Student: The target is a COG3650 family protein from Brevundimonas, possibly one domain of it: MRLILSAFATLALLSACSAAEDTPPATDVGPAPMMLGELDLNQPFHALGTEPFWGIQVTRENIVYEGVDRAQQRTRNPGVVVQGSTATYTATTDQGNALEITLTATDCSDGMSDRVYPVTARVRLGEETLLGCAASVMAMSEHEGQDAGRIVETKPAQP

The starting minibinder is: QPLPLERMMLVPLKGRKYNYYAALSKGKKYAFRLNKKTEEWEYKENGESDWRLYKGPPKANDFRR

This is the structural model for those sequences.
Amino acid sequence: MRLILSAFATLALLSACSAAEDTPPATDVGPAPMMLGELDLNQPFHALGTEPFWGIQVTRENIVYEGVDRAQQRTRNPGVVVQGSTATYTATTDQGNALEITLTATDCSDGMSDRVYPVTARVRLGEETLLGCAASVMAMSEHEGQDAGRIVETKPAQP
Amino acid sequence: QPLPLERMMLVPLKGRKYNYYAALSKGKKYAFRLNKKTEEWEYKENGESDWRLYKGPPKANDFRR
């Protein structure tokens, strides 16, 4: 009686391990990254400007505009068109205003701090053109409390 | 000296020296900043180059984040 069967059983186990390497994606909590330069467009991000102050938060579900001179405006995220280093959102807000967000993967200064943002933002809202910068919510939160430096995009929490 | 502030919002430009706020008063947009070390408030109208001292914390009828 030979334990040659153990060597064959070992090969079968290796084959099963190879088949089991077909990853169970059961813990995939988010979409694959969609990169504009360093920014993952599928994670929450802010665009903002300082003259005047304005803010836009973009999530996969919604785009929300905030400024002090008008009511908050929002729309469902229409999806993004990415071409090279440029990403564009085109929508109509819940107040009937045309909204166009153009993001460029180019370093940006907000004009008030010594920060460097990884993305430049241009926003058309109705007849108004707004200029500013963008970075992920996470990167901006991690940079909070610093007066200067590059806002560094980190990988989102494990998808 | 106090402005009647209809609305304010915190701007995500917090740093070691200043916190920044956008404000609205009588149709005009203002910027405010708090010096975190001295606790002094400064403000300017949008488009002005110089910051002016503001006495005391600004108070607005509506504060948004």
């Amino acid at each position: 009686m030979r334990l040659i069967l153990s060597a064959f059983a070992t090969l079968a186990l290796l084959s099963a391990c190879s088949a089991a390497e077909d990853t169970p994606p059961a813990t995939d909590v988010g979409p694959a990254p969609m990169m504009l330069g360093e920014l993952d467009l599928n994670q929450p991000f802010h665009a903002l400007g300082t003259e005047p102050f304005w803010g836009i938060q973009v999530t996969r579900e919604n785009i929300v505009y905030e400024g002090v001179d008008r009511a908050q405006q929002r729309t469902r995220n229409p999806g993004v068109v990415v071409q090279g280093s440029t990403a564009t959102y085109t929508a109509t807000t819940d107040q009937g205003n045309a909204l166009e967000i153009t993001l460029t993967a180019t370093d940006c200064s907000d004009g008030m701090s010594d920060r460097v943002y990884p993305v430049t933002a241009r926003v058309r809202l109705g007849e108004e053109t707004l200029l500013g910068c963008a970075a992920s919510v996470m990167a901006m939160s991690e940079h909070e409390g610093q007066d200067a430096g590059r806002i560094v995009e980190t990988k989102p929490a494990q998808p | 000296q106090p402005l009647p502030l209809e609305r304010m919002m915190l701007v995500p430009l917090k740093g070691r020296k200043y916190n920044y706020y956008a404000a609205l008063s009588k149709g005009k947009k203002y910027a405010f900043r708090l010096n975190k070390k001295t606790e002094e408030w400064e403000y300017k109208e949008n488009g002005e180059s110089d910051w002016r001292l503001y006495k005391g914390p600004p108070k607005a009828n509506d504060f948004r984040r």

Tutor: Every structure and binding outcome here is predicted rather than measured.

Student: The first candidate is V11N/Y20E. In the binder, loop residue V11 rests on the target's F53, and Y20, on strand 2, lies against the target's F53 and M112. What happens?

Tutor: The pair is predicted to destabilize the complex, and no reliable pose emerges. Polar side chains probably suit this greasy patch poorly, though neither edit can be blamed alone.

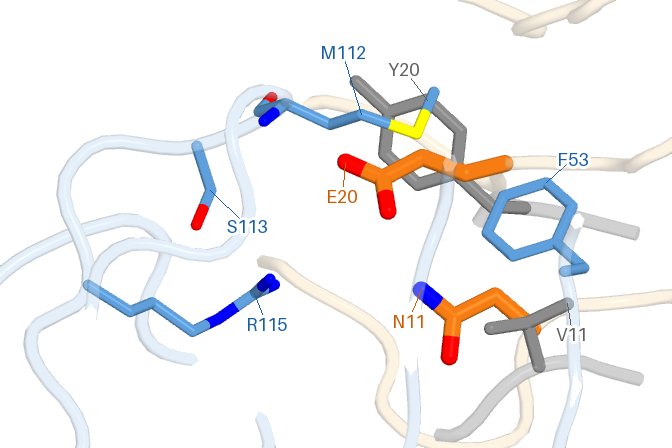
V11N/Y20E near target F53, M112, S113 and R115, with old side chains gray, new ones orange and target residues blue. Each close-up shows one of several predicted models, with close polar atoms joined by dashes; some don't hold up in repeat predictions, and the text doesn't count them.

Student: What about Y21Q/A31G? Y21, on strand 2, only grazes target F53, while A31, on strand 3, sits against it.

Tutor: That is a large predicted loss, with the binder's placement uncertain. Glycine may remove a useful methyl group and loosen the strand, but losing the tyrosine could matter too.

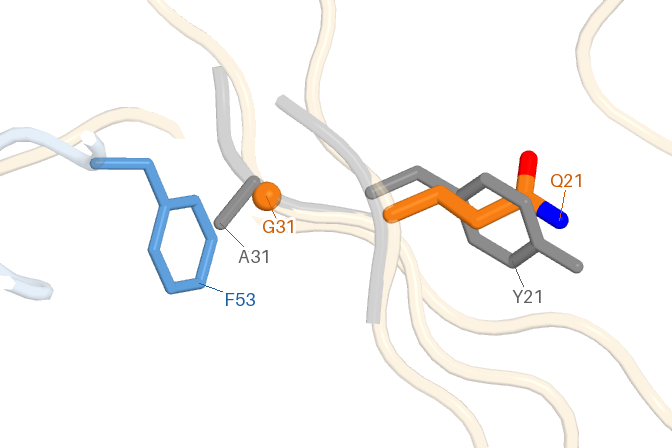
Y21Q/A31G laid onto the parent's pose, beside target F53.

Student: And Y20G alone, at the tyrosine that meets target F53 and M112?

Tutor: It is computed to be strongly unfavorable and gives no dependable pose. Glycine has no side chain to cover those hydrophobic residues, and its flexibility probably weakens the sheet.

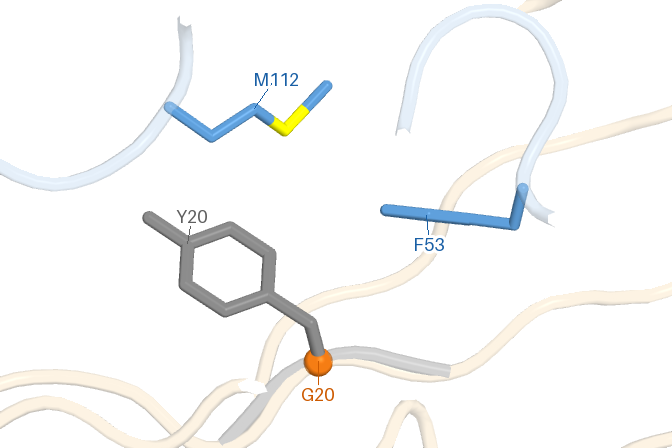
Y20G laid onto the parent's pose, with target F53 and M112.

Student: P12M/N46R changes two loops. P12 brushes target H46, L48, R115 and M140, and N46 leans on target P52.

Tutor: This candidate is far inferior by the score, with no clear docking. Proline's rigidity may be needed, or the longer side chains may not fit; the two effects can't be separated.

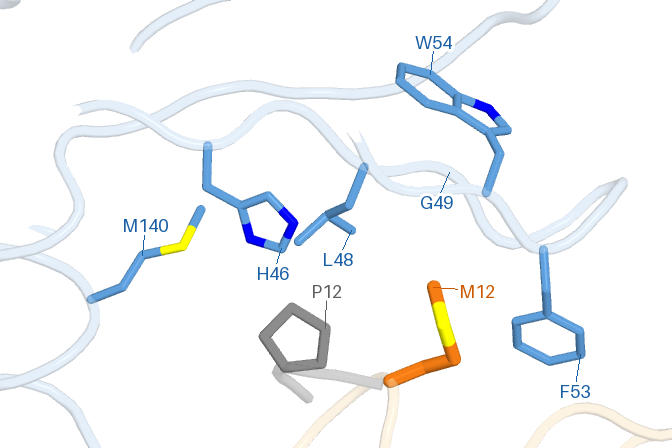
P12M among target H46, L48, G49, F53, W54 and M140.

Student: How does A22V fare? A22, on strand 2, touches target F53 and V68.

Tutor: It is predicted to destabilize the complex greatly, leaving the pose unresolved. Valine normally suits strands, so the likely problem is room for its two extra methyl groups.

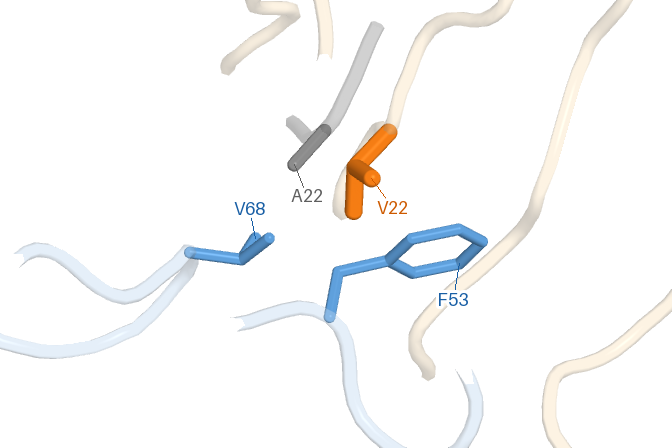
A22V beside target F53 and V68.

Student: And A22L, at that same alanine facing target F53 and V68?

Tutor: Another large predicted loss, again without a trustworthy pose. Both larger hydrophobic side chains do badly despite their different branching, which suggests that size is the limit.

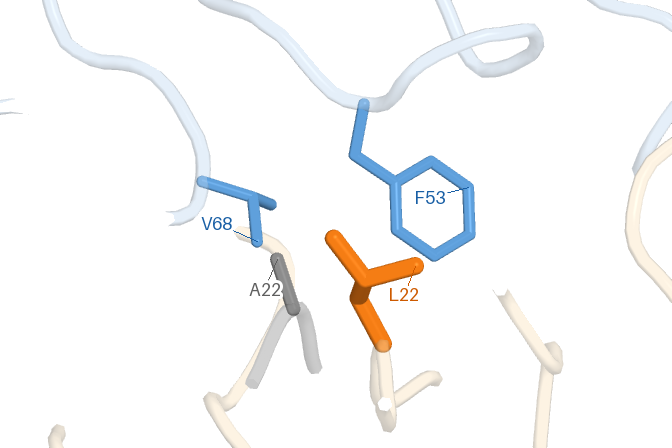
A22L beside target F53 and V68.

Student: Y20F takes the hydroxyl off the ring that contacts target F53 and M112. What follows?

Tutor: It is about level by the score, so the parent sequence is still the starting one. F20 keeps only the M112 contact, and binder K29 loses its salt bridge to target E128. Compared with the glycine result, this suggests that the ring matters more than the hydroxyl.

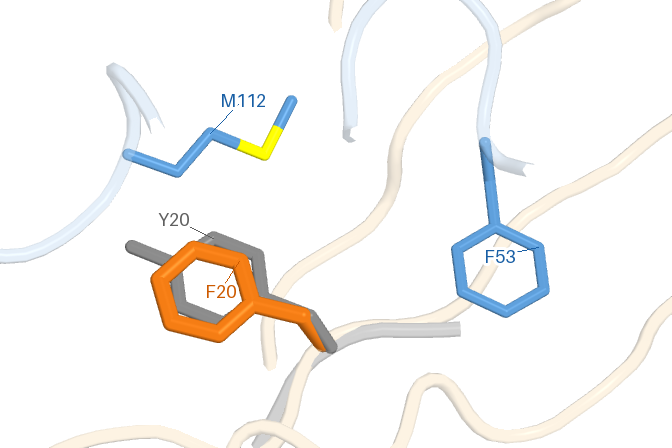
Y20F with target F53 and M112.

Student: Next is R64W, on strand 5, where the arginine hydrogen-bonds to the backbone of target G67.

Tutor: It is computed to be roughly neutral and isn't kept. W64 lies against target G67, V68 and A71, and binder L13 picks up target R115. The added packing may offset the missing hydrogen bond.

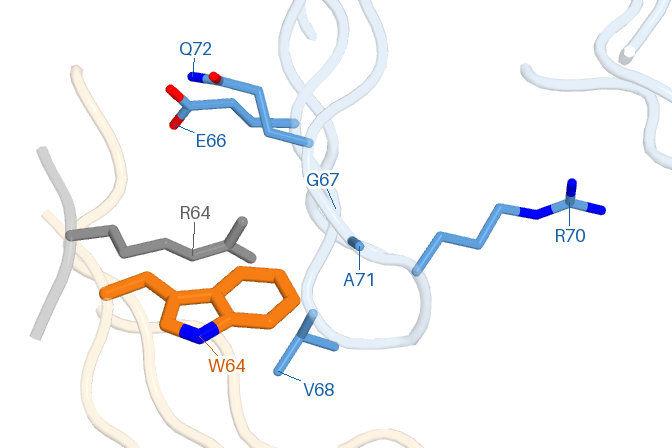
R64W with target E66, G67, V68, R70, A71 and Q72.

Student: What of K44M? K44, on strand 4, forms a salt bridge with target E51.

Tutor: That edit is computed to be unfavorable, and the binder can't be placed reliably. Methionine has similar reach but no charge, so the lost pairing is the likely cause.

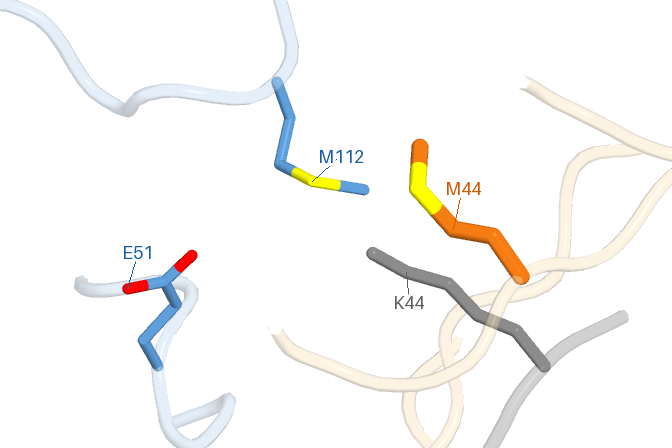
K44M near target E51 and M112.

Student: Then comes N46T, at the loop residue resting on target P52.

Tutor: It is predicted to stabilize the complex, and this candidate becomes the parent sequence. T46 touches target E51 as well as P52, so its compact, branched side chain may fit this target loop more snugly.

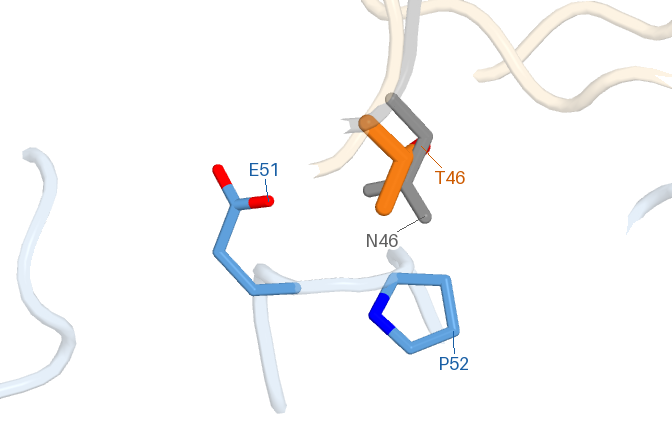
N46T beside target E51 and P52.

Student: How about V11A/K26E? V11 contacts target F53, while K26, in another loop, has no lasting contact with the target.

Tutor: It brings a large predicted gain, and both edits join N46T in the parent sequence. A11 still meets F53, and binder P12 now settles against target L48, F53 and W54. E26 finds no steady partner. The smaller alanine plausibly lets its loop move closer, although the charge reversal may also contribute.

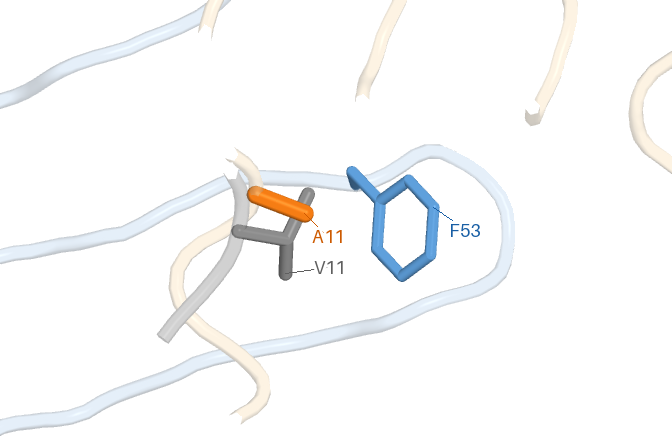
V11A beside target F53.

Student: Now M8F/A31L. M8, on strand 1, skims target V68, and A31 sits against target F53.

Tutor: The result is far inferior by the score, with no convincing pose. Leucine may crowd F53. Together with the glycine candidate, this hints that alanine is the size that fits, but both came with a second edit.

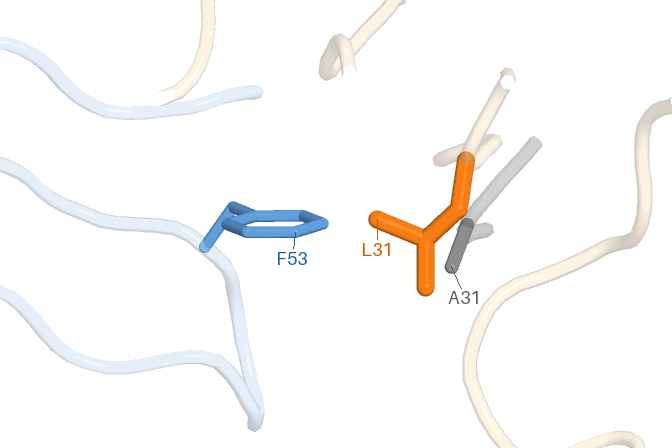
A31L beside target F53.

Student: What does A11I do, where the alanine touches target F53?

Tutor: It is computed to be strongly unfavorable. I11 still reaches F53, and binder K14 and R16 gain backbone hydrogen bonds to target G145, but binder P12 comes away from target L48, W54 and G55. Bulk probably props the loop off the surface. Since E26 is unchanged, this supports a small residue at position 11 in its own right.

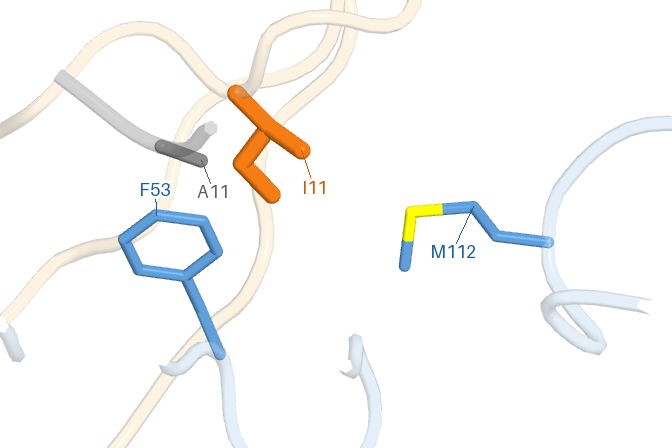
A11I with target F53 and M112.

Student: And R7F? On strand 1, R7 lies along target V68 and hydrogen-bonds to its backbone.

Tutor: A large predicted loss follows, and the pose becomes uncertain. Phenylalanine's side chain can pack but cannot donate that hydrogen bond, which may help anchor the strand.

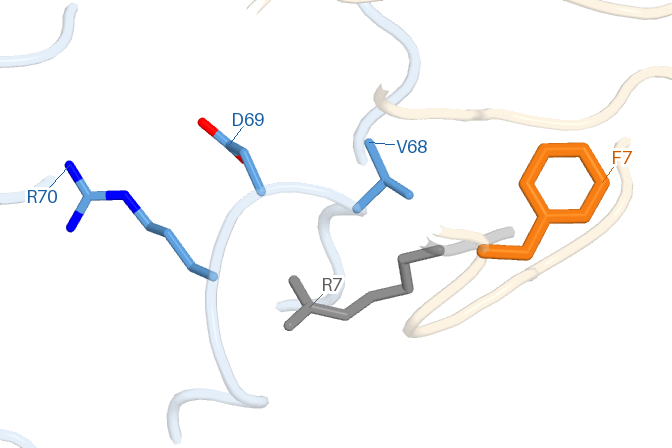
R7F laid onto the parent's pose, with target V68, D69 and R70.

Student: Consider K29S/P57K. K29, on strand 3, presses against target P52 and D69 and makes salt bridges with D69 and E128. Binder P57, in a loop, has no consistent target contact.

Tutor: Together they are predicted to destabilize the complex greatly. S29 only brushes P52, and K57 makes no steady contact. Binder P12 also loses target F53 and G55, and binder L24 loses target D69. Removing lysine's reach and charge from an acidic patch is the likelier cause, though P57K could share the blame.

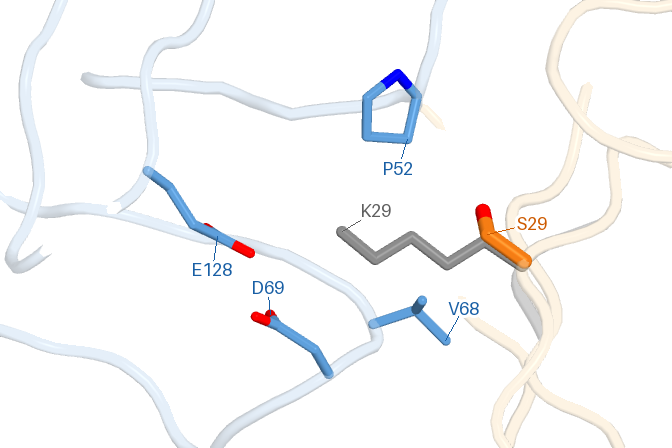
K29S with target P52, V68, D69 and E128.

Student: T46N puts asparagine back where threonine touches target E51 and P52. How does it compare?

Tutor: It is about even by the score, so T46 stays. N46 now touches both residues too. Threonine's earlier advantage seems to depend on the rest of the sequence.

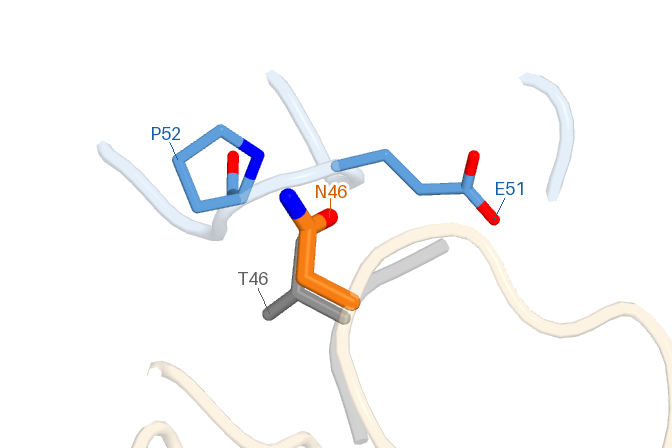
T46N beside target E51 and P52.

Student: What about K44Q/R65M? K44 pairs with target E51, and R65, at the binder's tail, scarcely reaches target E66.

Tutor: This is computed to be strongly unfavorable, and the binder shifts position. Q44 merely grazes target M112, while M65 lands on target L48 and F53. Binder M9, L13 and K29 find new contacts, but M9 leaves target G67, A11 leaves target F53, and P12 leaves target L48. The missing salt bridge, methionine competing for the hydrophobic patch, or both could be responsible.

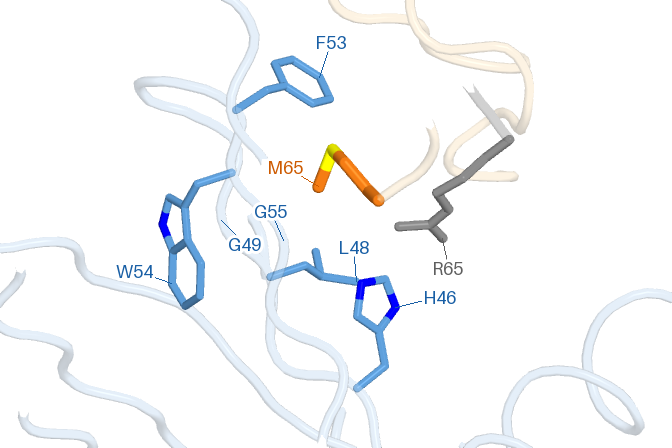
R65M with the old binder laid onto the new pose, near target H46, L48, G49, F53, W54 and G55.

Student: Which design is best overall?

Tutor: The one carrying V11A/K26E/N46T, which is far superior to the start by the score and has a confidently predicted interface: QPLPLERMMLAPLKGRKYNYYAALSEGKKYAFRLNKKTEEWEYKETGESDWRLYKGPPKANDFRR

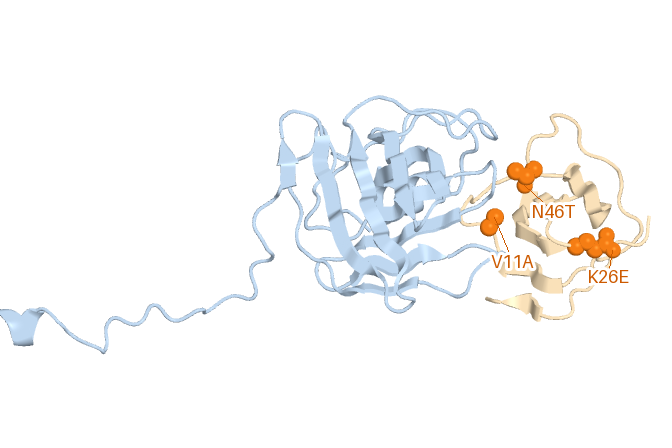
The final complex, with the target pale blue, the binder pale orange and the side chains of V11A/K26E/N46T as orange spheres.

Student: So what does this target want from a binder?

Tutor: The predictions favor a close hydrophobic fit around target F53. On the binder, that means alanine at 11, 22 and probably 31, an aromatic ring at 20 against target M112, and P12 lying on target L48, F53, W54 and G55.

Around that core, they favor positive charges: K44 for target E51, K29 for target D69 and the apparently less essential E128, and R7 for the backbone of target V68. Binder K14, R16 and K17 also hydrogen-bond to the target through their backbones, though no edit tests them. There is more freedom at binder position 46, which accepts threonine or asparagine, and at 64, which accepts arginine or tryptophan.

The predictions argue against enlarging the alanines facing F53, stripping the ring from position 20, or neutralizing the binder's charged side chains at 7, 44 and probably 29.